The target is a YunG family protein from Paenibacillus.

Target sequence: MNTRSFTGTLYDHITAVLLESWSLQTSSKWKADNPALGQCGVTALVVQDHLGGDILKTMTERGWHYYNRINNDVYDFTATQFAGDIEYLHVLSSRADAFSDTNQEQYEALSCKMAELLNGQK

Starting nanobody, numbered sequentially rather than by an antibody scheme: QVQLVESGGGLVQAGGSLRLSCAASGFTVSSYSMAWYRQAPGKEREWVAAIDRGSGSTKYADSVKGRFTISRDNAKNTVYLQMNSLKPEDTAVYYCYVGSKSGYWGQGTQVTVSA

Modelled complex:
């Protein structure tokens, strides 16, 4: 199973919504020039809420990195936080595991903002 | 071309130990993150252990923590899985995996743990 993302309008739409939704409220590491920094656990959870599928993880020098598998395709919406390529081991994870990378306040902040933006665009 | 060849499997009684080897060719083991997976009959393949490139830090599935150790020997271009305190539920085919861009699996080696 190779790393792959949605291409075209849906992937670009979700990425744009995430960029607008990520903030210091969703990760204490957020920066304007690296808005995905520290967002991988919370993003994997909220993306699963909206798109279903599995949460996967891989090792990085910073510890576990979380991402999504949706309809057998792999998506890493927070890959831009890394300066270079990372290797994907595709270890099956869980919501509980991904939650260890975030907290309830950060999760609620991202979940609320994503729902607002996605529902307002219907 | 990338090749991974596992060896060291066999039949062992519960409580025993085995050391699995994954001999790599076509790449340098320390340049990539590597993992062991296993697949028991009728079950999906599950992750067991991983070792990070460069740093060599290790991670383990909860079911094997404290019993299994992943390591590598760069001179032999080989990754190992030391399995101690084996249980019947550890019975599976064990696969080596390299997390390169394309991802590659070995052929697997059978481990059978008798009660």
């Amino acid at each position: 199973m190779n790393t792959r993302s949605f291409t075209g309008t849906l992937y670009d739409h979700i990425t744009a919504v995430l960029l607008e939704s990520w903030s210091l409220q969703t990760s204490s590491k957020w920066k304007a020039d690296n808005p995905a920094l520290g967002q991988c656990g919370v993003t994997a959870l909220v993306v699963q809420d909206h798109l279903g599928g599995d949460i996967l993880k891989t090792m990085t020098e910073r510890g576990w990195h979380y991402y999504n598998r949706i309809n057998n395709d792999v998506y890493d919406f927070t890959a831009t936080q890394f300066a270079g390529d990372i290797e994907y081991l595709h270890v099956l994870s869980s919501r509980a595991d991904a939650f260890s990378d975030t907290n309830q306040e950060q999760y609620e902040a991202l979940s609320c903002k994503m729902a607002e933006l996605l529902n307002g665009q219907k | 071309q990338v090749q991974l060849v596992e060896s060291g499997g066999g039949l062992v009684q519960a409580g025993g130990s085995l050391r699995l080897s994954c001999a790599a060719s076509g790449f340098t083991v320390s340049s990539y993150s590597m993992a062991w997976y296993r697949q028991a009959p009728g079950k999906e393949r599950e992750w067991v252990a991983a070792i990070d490139r460069g740093s060599g830090s290790t991670k383990y599935a909860d079911s094997v923590k404290g019993r299994f150790t992943i390591s590598r020997d760069n001179a032999k271009n080989t990754v190992y899985l030391q399995m101690n305190s084996l249980k019947p539920e550890d019975t599976a085919v064990y696969y080596c995996y390299v997390g390169s861009k394309s991802g590659y699996w070995g052929q697997g080696t059978q481990v059978t743990v008798s009660a």

All structures and binding changes described here are computed predictions, not laboratory measurements.

## Mutant 1: position 99

Changing glycine 99 to lysine in the binder's CDR3 is predicted to diminish binding. Gly99 lies in light contact with the target's Glu87, Tyr88 and Leu89, whereas the mutant cannot be placed reliably on the target. A long side chain probably lacks room here, even with an acidic residue nearby. The starting design remains the reference.

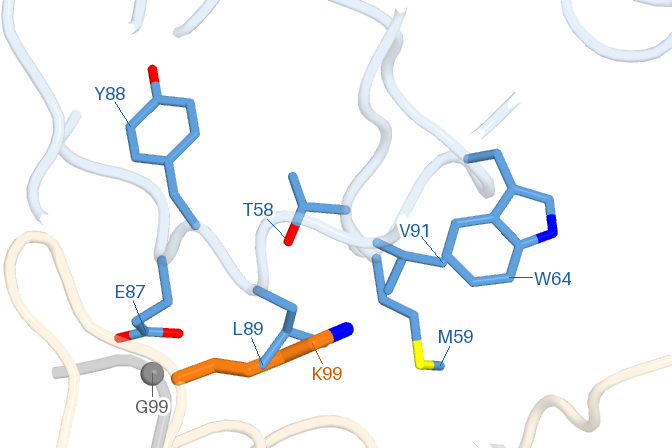
Glycine 99 to lysine, overlaid on the earlier pose near target Glu87, Tyr88 and Leu89, with the old side chain gray, the new one orange and target residues blue. Here and below, any dashes link polar atoms that lie close in one sampled model; a bond that most other predictions lack is treated as absent in the text.

## Mutant 2: position 52

With aspartate 52 to leucine in CDR2, predicted binding is much stronger. Asp52 only grazes the target's Met59, Thr60 and Glu61, while leucine rests against all three. Binder Arg53 also gains a hydrogen bond to the backbone of target Asp85. The likely benefit is that a negative charge leaves the vicinity of Glu61 and a nonpolar side chain covers Met59. This mutant becomes the reference.

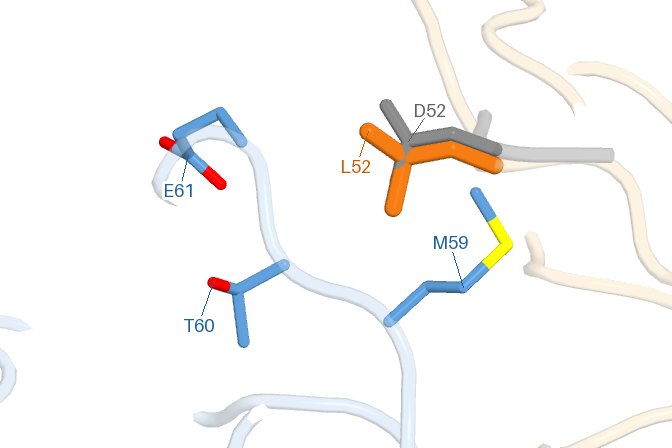
Aspartate 52 to leucine, with target Met59, Thr60 and Glu61.

## Mutant 3: positions 52 and 97

Leucine 52 to glutamate in CDR2, together with tyrosine 97 to tryptophan in CDR3, greatly reduces predicted binding. In the reference, Leu52 covers target Met59 through Glu61 and Tyr97 leans on target Leu89. The mutant has no dependable binding pose. Glutamate may be repelled by Glu61 and tryptophan may be too bulky, but their effects cannot be separated. Neither is kept.

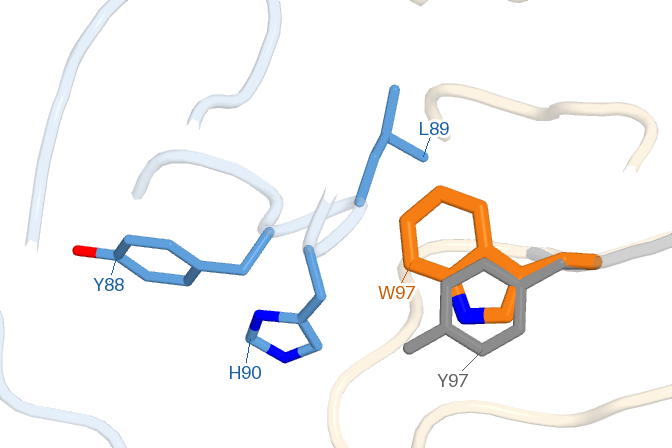
Tyrosine 97 to tryptophan, overlaid on the earlier pose beside target Tyr88, Leu89 and His90.

## Mutant 4: positions 32 and 53

Tyrosine 32 to lysine in CDR1 and arginine 53 to lysine in CDR2 are jointly predicted to boost binding. Tyr32 lies against target Glu87, whereas Lys32 forms a salt bridge with it. Lys53 preserves the arginine's contacts, including its own salt bridge to Glu87 and the hydrogen bond to the Asp85 backbone. The added charge pair is a plausible explanation, though neither substitution is tested alone. Both enter the reference.

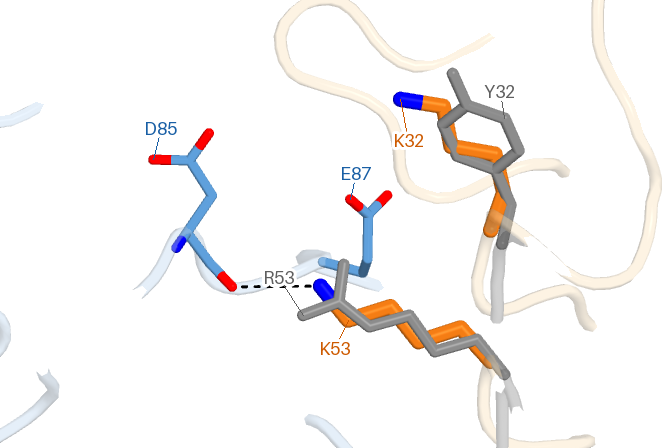
Tyrosine 32 to lysine and arginine 53 to lysine, with target Asp85 and Glu87.

## Mutant 5: position 31

Predicted binding is essentially unchanged by serine 31 to threonine in CDR1. Both residues only brush target Glu87, so the extra methyl group seems to have little to engage. The reference keeps serine.

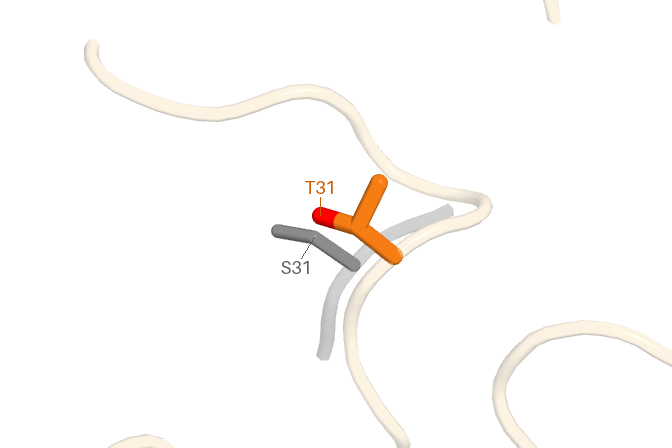
Serine 31 to threonine, with no target residue near enough to be drawn.

## Mutant 6: position 102

Serine 102 to asparagine in CDR3 leaves predicted binding about the same. Serine makes a glancing contact with target Thr3, and asparagine has no consistent partner. That contact appears to matter little, and the substitution is not adopted.

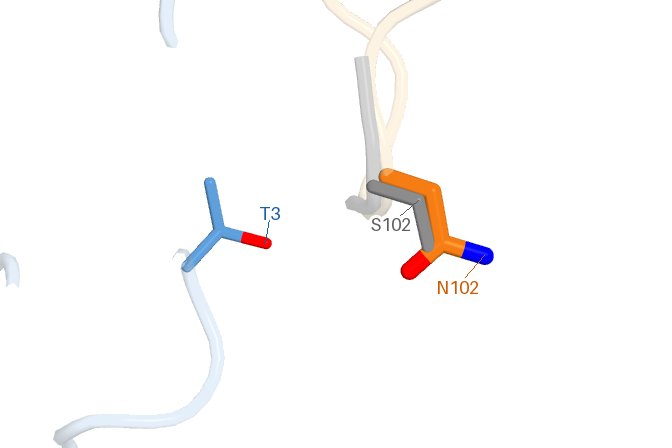
Serine 102 to asparagine, with target Thr3.

## Mutant 7: position 102

With serine 102 to proline, predicted binding is improved. Proline likewise gives up the faint contact with Thr3. Elsewhere, binder Lys32 settles against target Glu87, while Lys53 loses both its packing and its salt bridge there. These contacts do not clearly explain the gain. Proline restricts the backbone, so it may steady CDR3 in a way that asparagine cannot. Pro102 joins the reference.

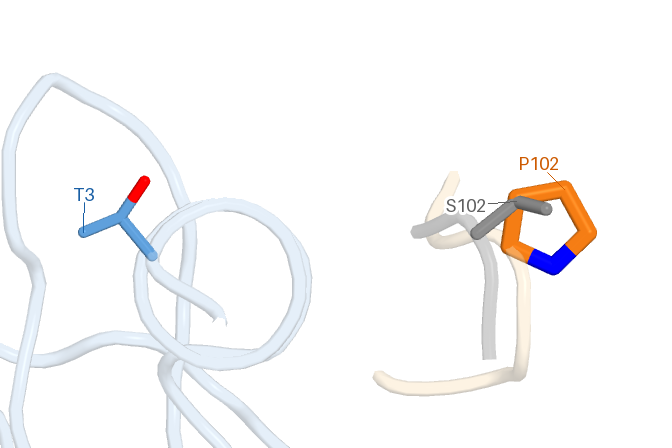
Serine 102 to proline, with target Thr3.

## Mutant 8: position 33

Predicted binding is weaker with serine 33 to proline in CDR1. Ser33 sits against target Leu89 and hydrogen-bonds through its backbone to Glu87. Proline touches both residues but loses that bond, as expected of a residue with no amide hydrogen. Binder Lys53 regains its salt bridge to Glu87, while Lys32 lies less closely against it. The missing bond and the bulkier ring may both contribute, and serine stays.

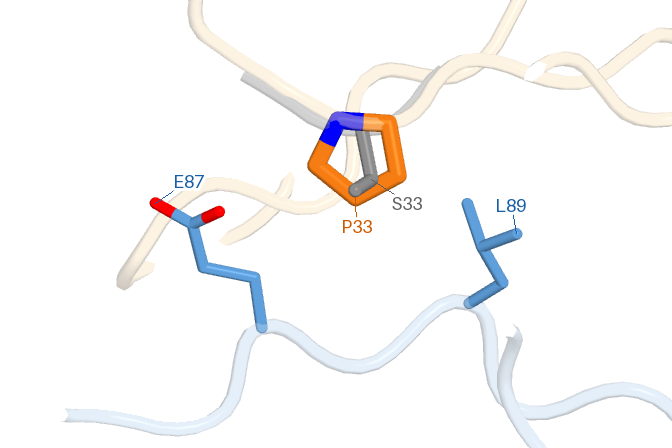
Serine 33 to proline, with target Glu87 and Leu89.

## Mutant 9: positions 50 and 101

Combining alanine 50 to isoleucine in CDR2 with lysine 101 to tyrosine in CDR3 is predicted to diminish binding sharply. Isoleucine extends alanine's contact with target Met59 to Trp64 and Leu89. Tyr101, however, abandons the lysine's contact with target Tyr88 and only skims Met1 and Asn2. Binder Ser33 also loses its backbone bond to Glu87. Crowding at position 50 or the lost Tyr88 contact could be responsible, and both substitutions are dropped.

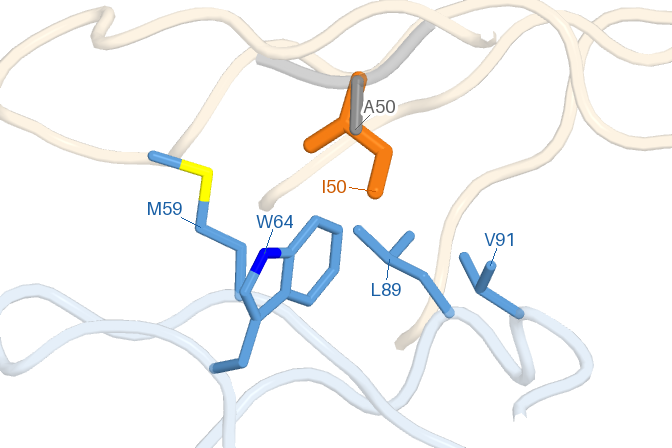
Alanine 50 to isoleucine, with target Met59, Trp64, Leu89 and Val91.

## Mutant 10: position 35

Alanine 35 to serine in CDR1 makes predicted binding much weaker. Either residue contacts target Leu89 only lightly, so the contacts do not account for the loss. One possibility is that a hydroxyl is costly to bury beside this nonpolar side chain. Alanine is retained.

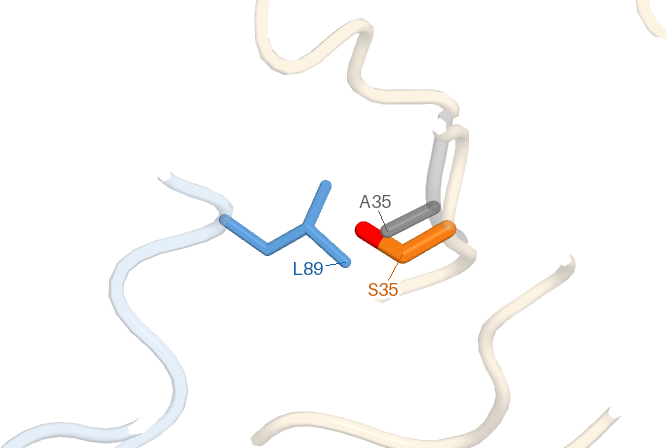
Alanine 35 to serine, with target Leu89.

## Mutant 11: position 33

For serine 33 to isoleucine, predicted binding is reduced. Isoleucine keeps the backbone bond to target Glu87 and presses against Met59, Glu87 and Leu89. Binder Lys53 recovers its salt bridge, and Tyr97 gains a hydrogen bond to the Tyr88 backbone. However, binder Tyr37 loses its bond to the His90 backbone, Ala50 parts from Met59, and Lys32 loosens against Glu87. The larger side chain seems to displace its neighbours, so extra contact need not mean a better fit. The reference stands.

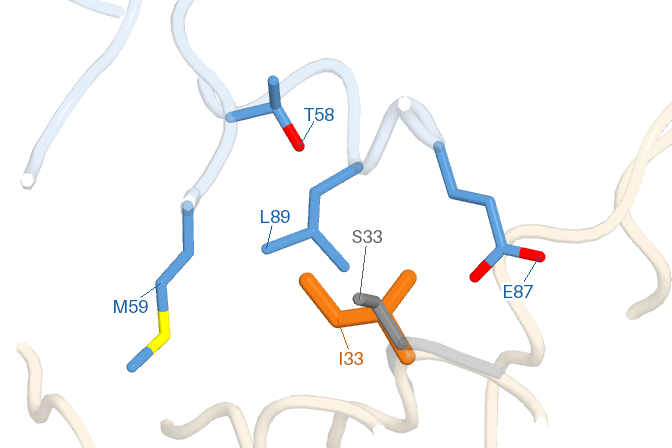
Serine 33 to isoleucine, with target Thr58, Met59, Glu87 and Leu89.

## Mutant 12: positions 33 and 34

Predicted binding is far weaker when serine 33 to lysine accompanies methionine 34 to isoleucine in CDR1. In the reference, Ser33 engages target Glu87 and Leu89, while Met34 hardly reaches Leu89. No trustworthy pose emerges for the mutant. The result fits limited space at position 33, although residue 34 usually points into the nanobody core and changing it could also disturb the loop. Neither substitution is carried forward.

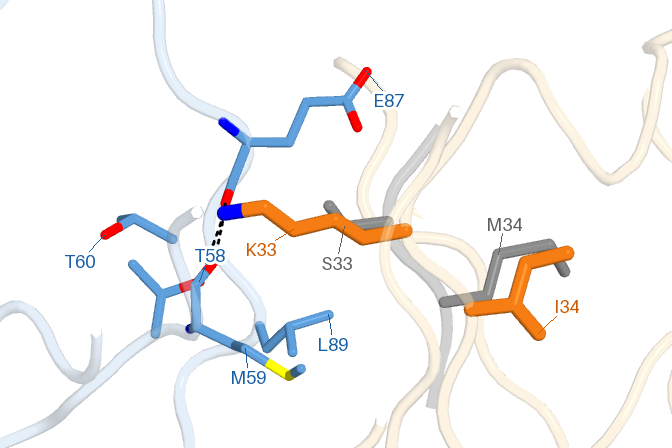
Serine 33 to lysine and methionine 34 to isoleucine, with target Met59, Glu87 and Leu89.

## Mutant 13: position 97

Tyrosine 97 to serine in CDR3 is predicted to diminish binding greatly. The tyrosine ring lies against target Leu89, whereas serine makes no lasting contact. Binder Lys32 also lets go of Glu87, and Lys101 of Tyr88, with a new contact between Pro102 and target His90 in return. The ring probably both covers Leu89 and supports the surrounding interface. Tyr97 stays.

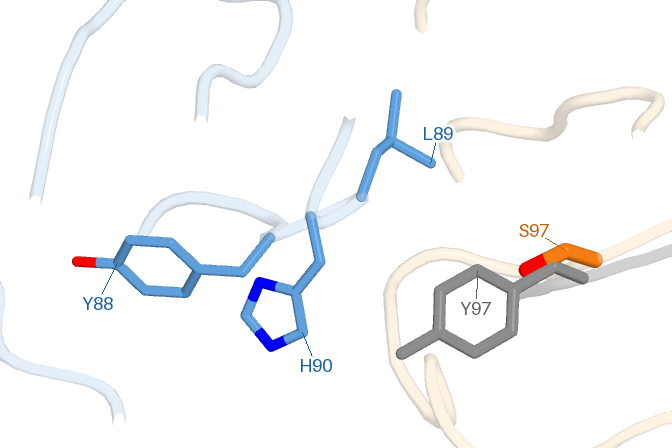
Tyrosine 97 to serine, with target Tyr88, Leu89 and His90.

## Mutant 14: positions 32 and 58

Lysine 32 to leucine in CDR1 plus threonine 58 to tyrosine in CDR2 leaves predicted binding roughly unchanged. Leucine still rests on target Glu87 but cannot form the salt bridge, and binder residue 58 remains at the fringe of Met59. Binder Ser33 exchanges its backbone bond to Glu87 for another hydrogen bond to that residue, and both Ser33 and Lys53 close in on it. These adjustments may compensate, suggesting that the Lys32 salt bridge is replaceable. The reference is unaltered.

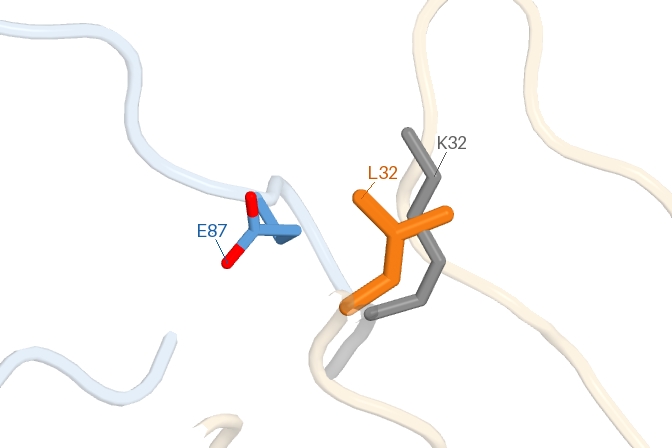
Lysine 32 to leucine, with target Glu87.

## Mutant 15: positions 99 and 101

With glycine 99 to serine and lysine 101 to arginine, both in CDR3, predicted binding is greatly reduced. Ser99 adds close contact and a hydrogen bond with target Glu87, but Arg101 only grazes Ile86 and Tyr88, losing the lysine's firmer hold on Tyr88. Binder Lys32 loses its salt bridge to Glu87 and Ser33 its backbone bond, although Lys53 pairs with Glu87 again. Serine may intrude on this network, but arginine could equally be responsible. Neither is kept.

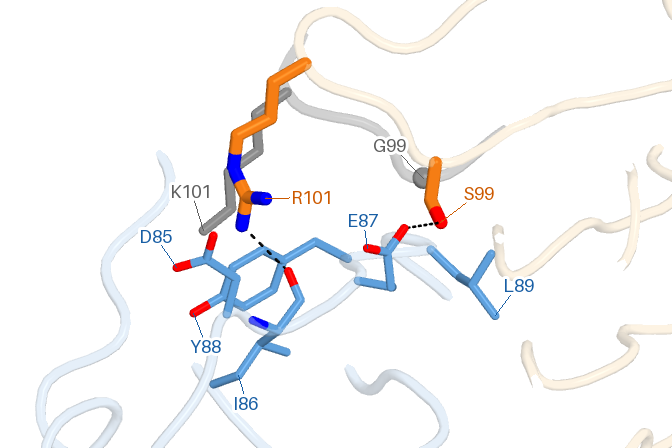
Glycine 99 to serine and lysine 101 to arginine, with target Ile86, Glu87 and Tyr88.

## Mutant 16: position 99

Glycine 99 to arginine gives much weaker predicted binding. Glycine fits alongside target Glu87, Tyr88 and Leu89, but with arginine the complex has no well-defined arrangement. Every mutant with a side chain here fares worse, which suggests a need for glycine's small size or backbone freedom. Gly99 remains.

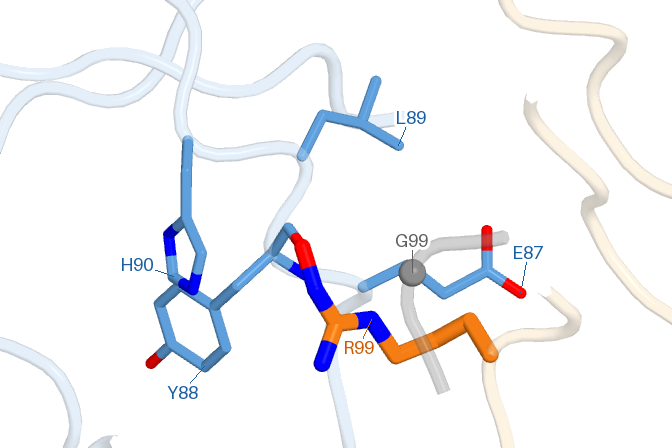
Glycine 99 to arginine, overlaid on the earlier pose beside target Glu87, Tyr88, Leu89 and His90.

## Mutant 17: position 31

Serine 31 to alanine has no appreciable effect on predicted binding. Alanine, like serine, is only marginally in contact with target Glu87. As with threonine, this peripheral site seems tolerant of small changes, and the reference keeps serine.

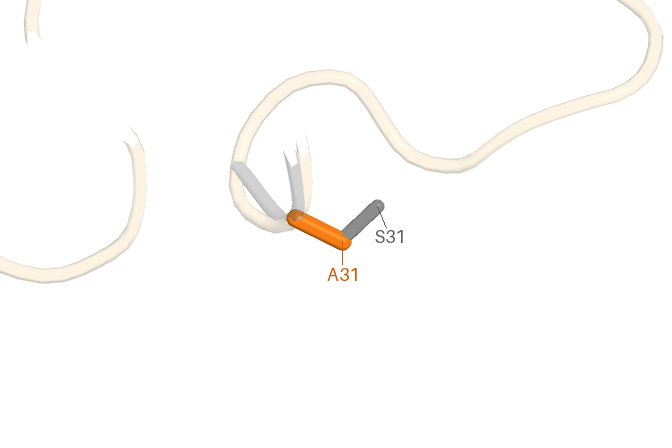
Serine 31 to alanine, with no target residue near enough to be drawn.

## The final design

The best design is mutant 7, which carries tyrosine 32 to lysine, aspartate 52 to leucine, arginine 53 to lysine and serine 102 to proline. Its interface is modelled with confidence, and predicted binding is much stronger than for the starting nanobody.

Final sequence: QVQLVESGGGLVQAGGSLRLSCAASGFTVSSKSMAWYRQAPGKEREWVAAILKGSGSTKYADSVKGRFTISRDNAKNTVYLQMNSLKPEDTAVYYCYVGSKPGYWGQGTQVTVSA

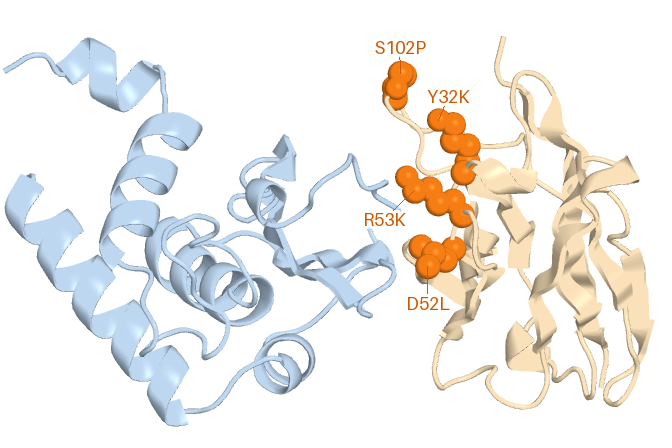
The final complex, with the target pale blue, the binder pale orange and the side chains that differ from the start as orange spheres.

## What the target wants

The predictions favor nonpolar cover for the target's surface around Met59 and Trp64. Binder Leu52, the source of the clearest gain, spans Met59, Thr60 and Glu61. Ala50 meets Met59, binder Lys59 lies along Met59 and Trp64, and framework Trp47 covers Trp64 and Val91.

Along the target loop from Asp85 to His90, they favor a mix of packing and hydrogen bonds. Binder Tyr97 supplies a ring for Leu89, and Lys101 rests against Tyr88. Tyr37 bonds to the backbone of Leu89 and His90, Lys53 to that of Asp85, and Ser33 uses its own backbone to bind Glu87. Lys32 suits Glu87, though its charge appears dispensable in at least one context. Proline is preferred at binder position 102, perhaps for loop shape.

The predictions argue against an acidic residue at binder position 52, anything larger than serine at 33, a hydroxyl at 35, loss of the ring at 97, and any side chain at 99. Enlarging Ala50 or replacing Lys101 also calls for caution, although those substitutions appear only in pairs.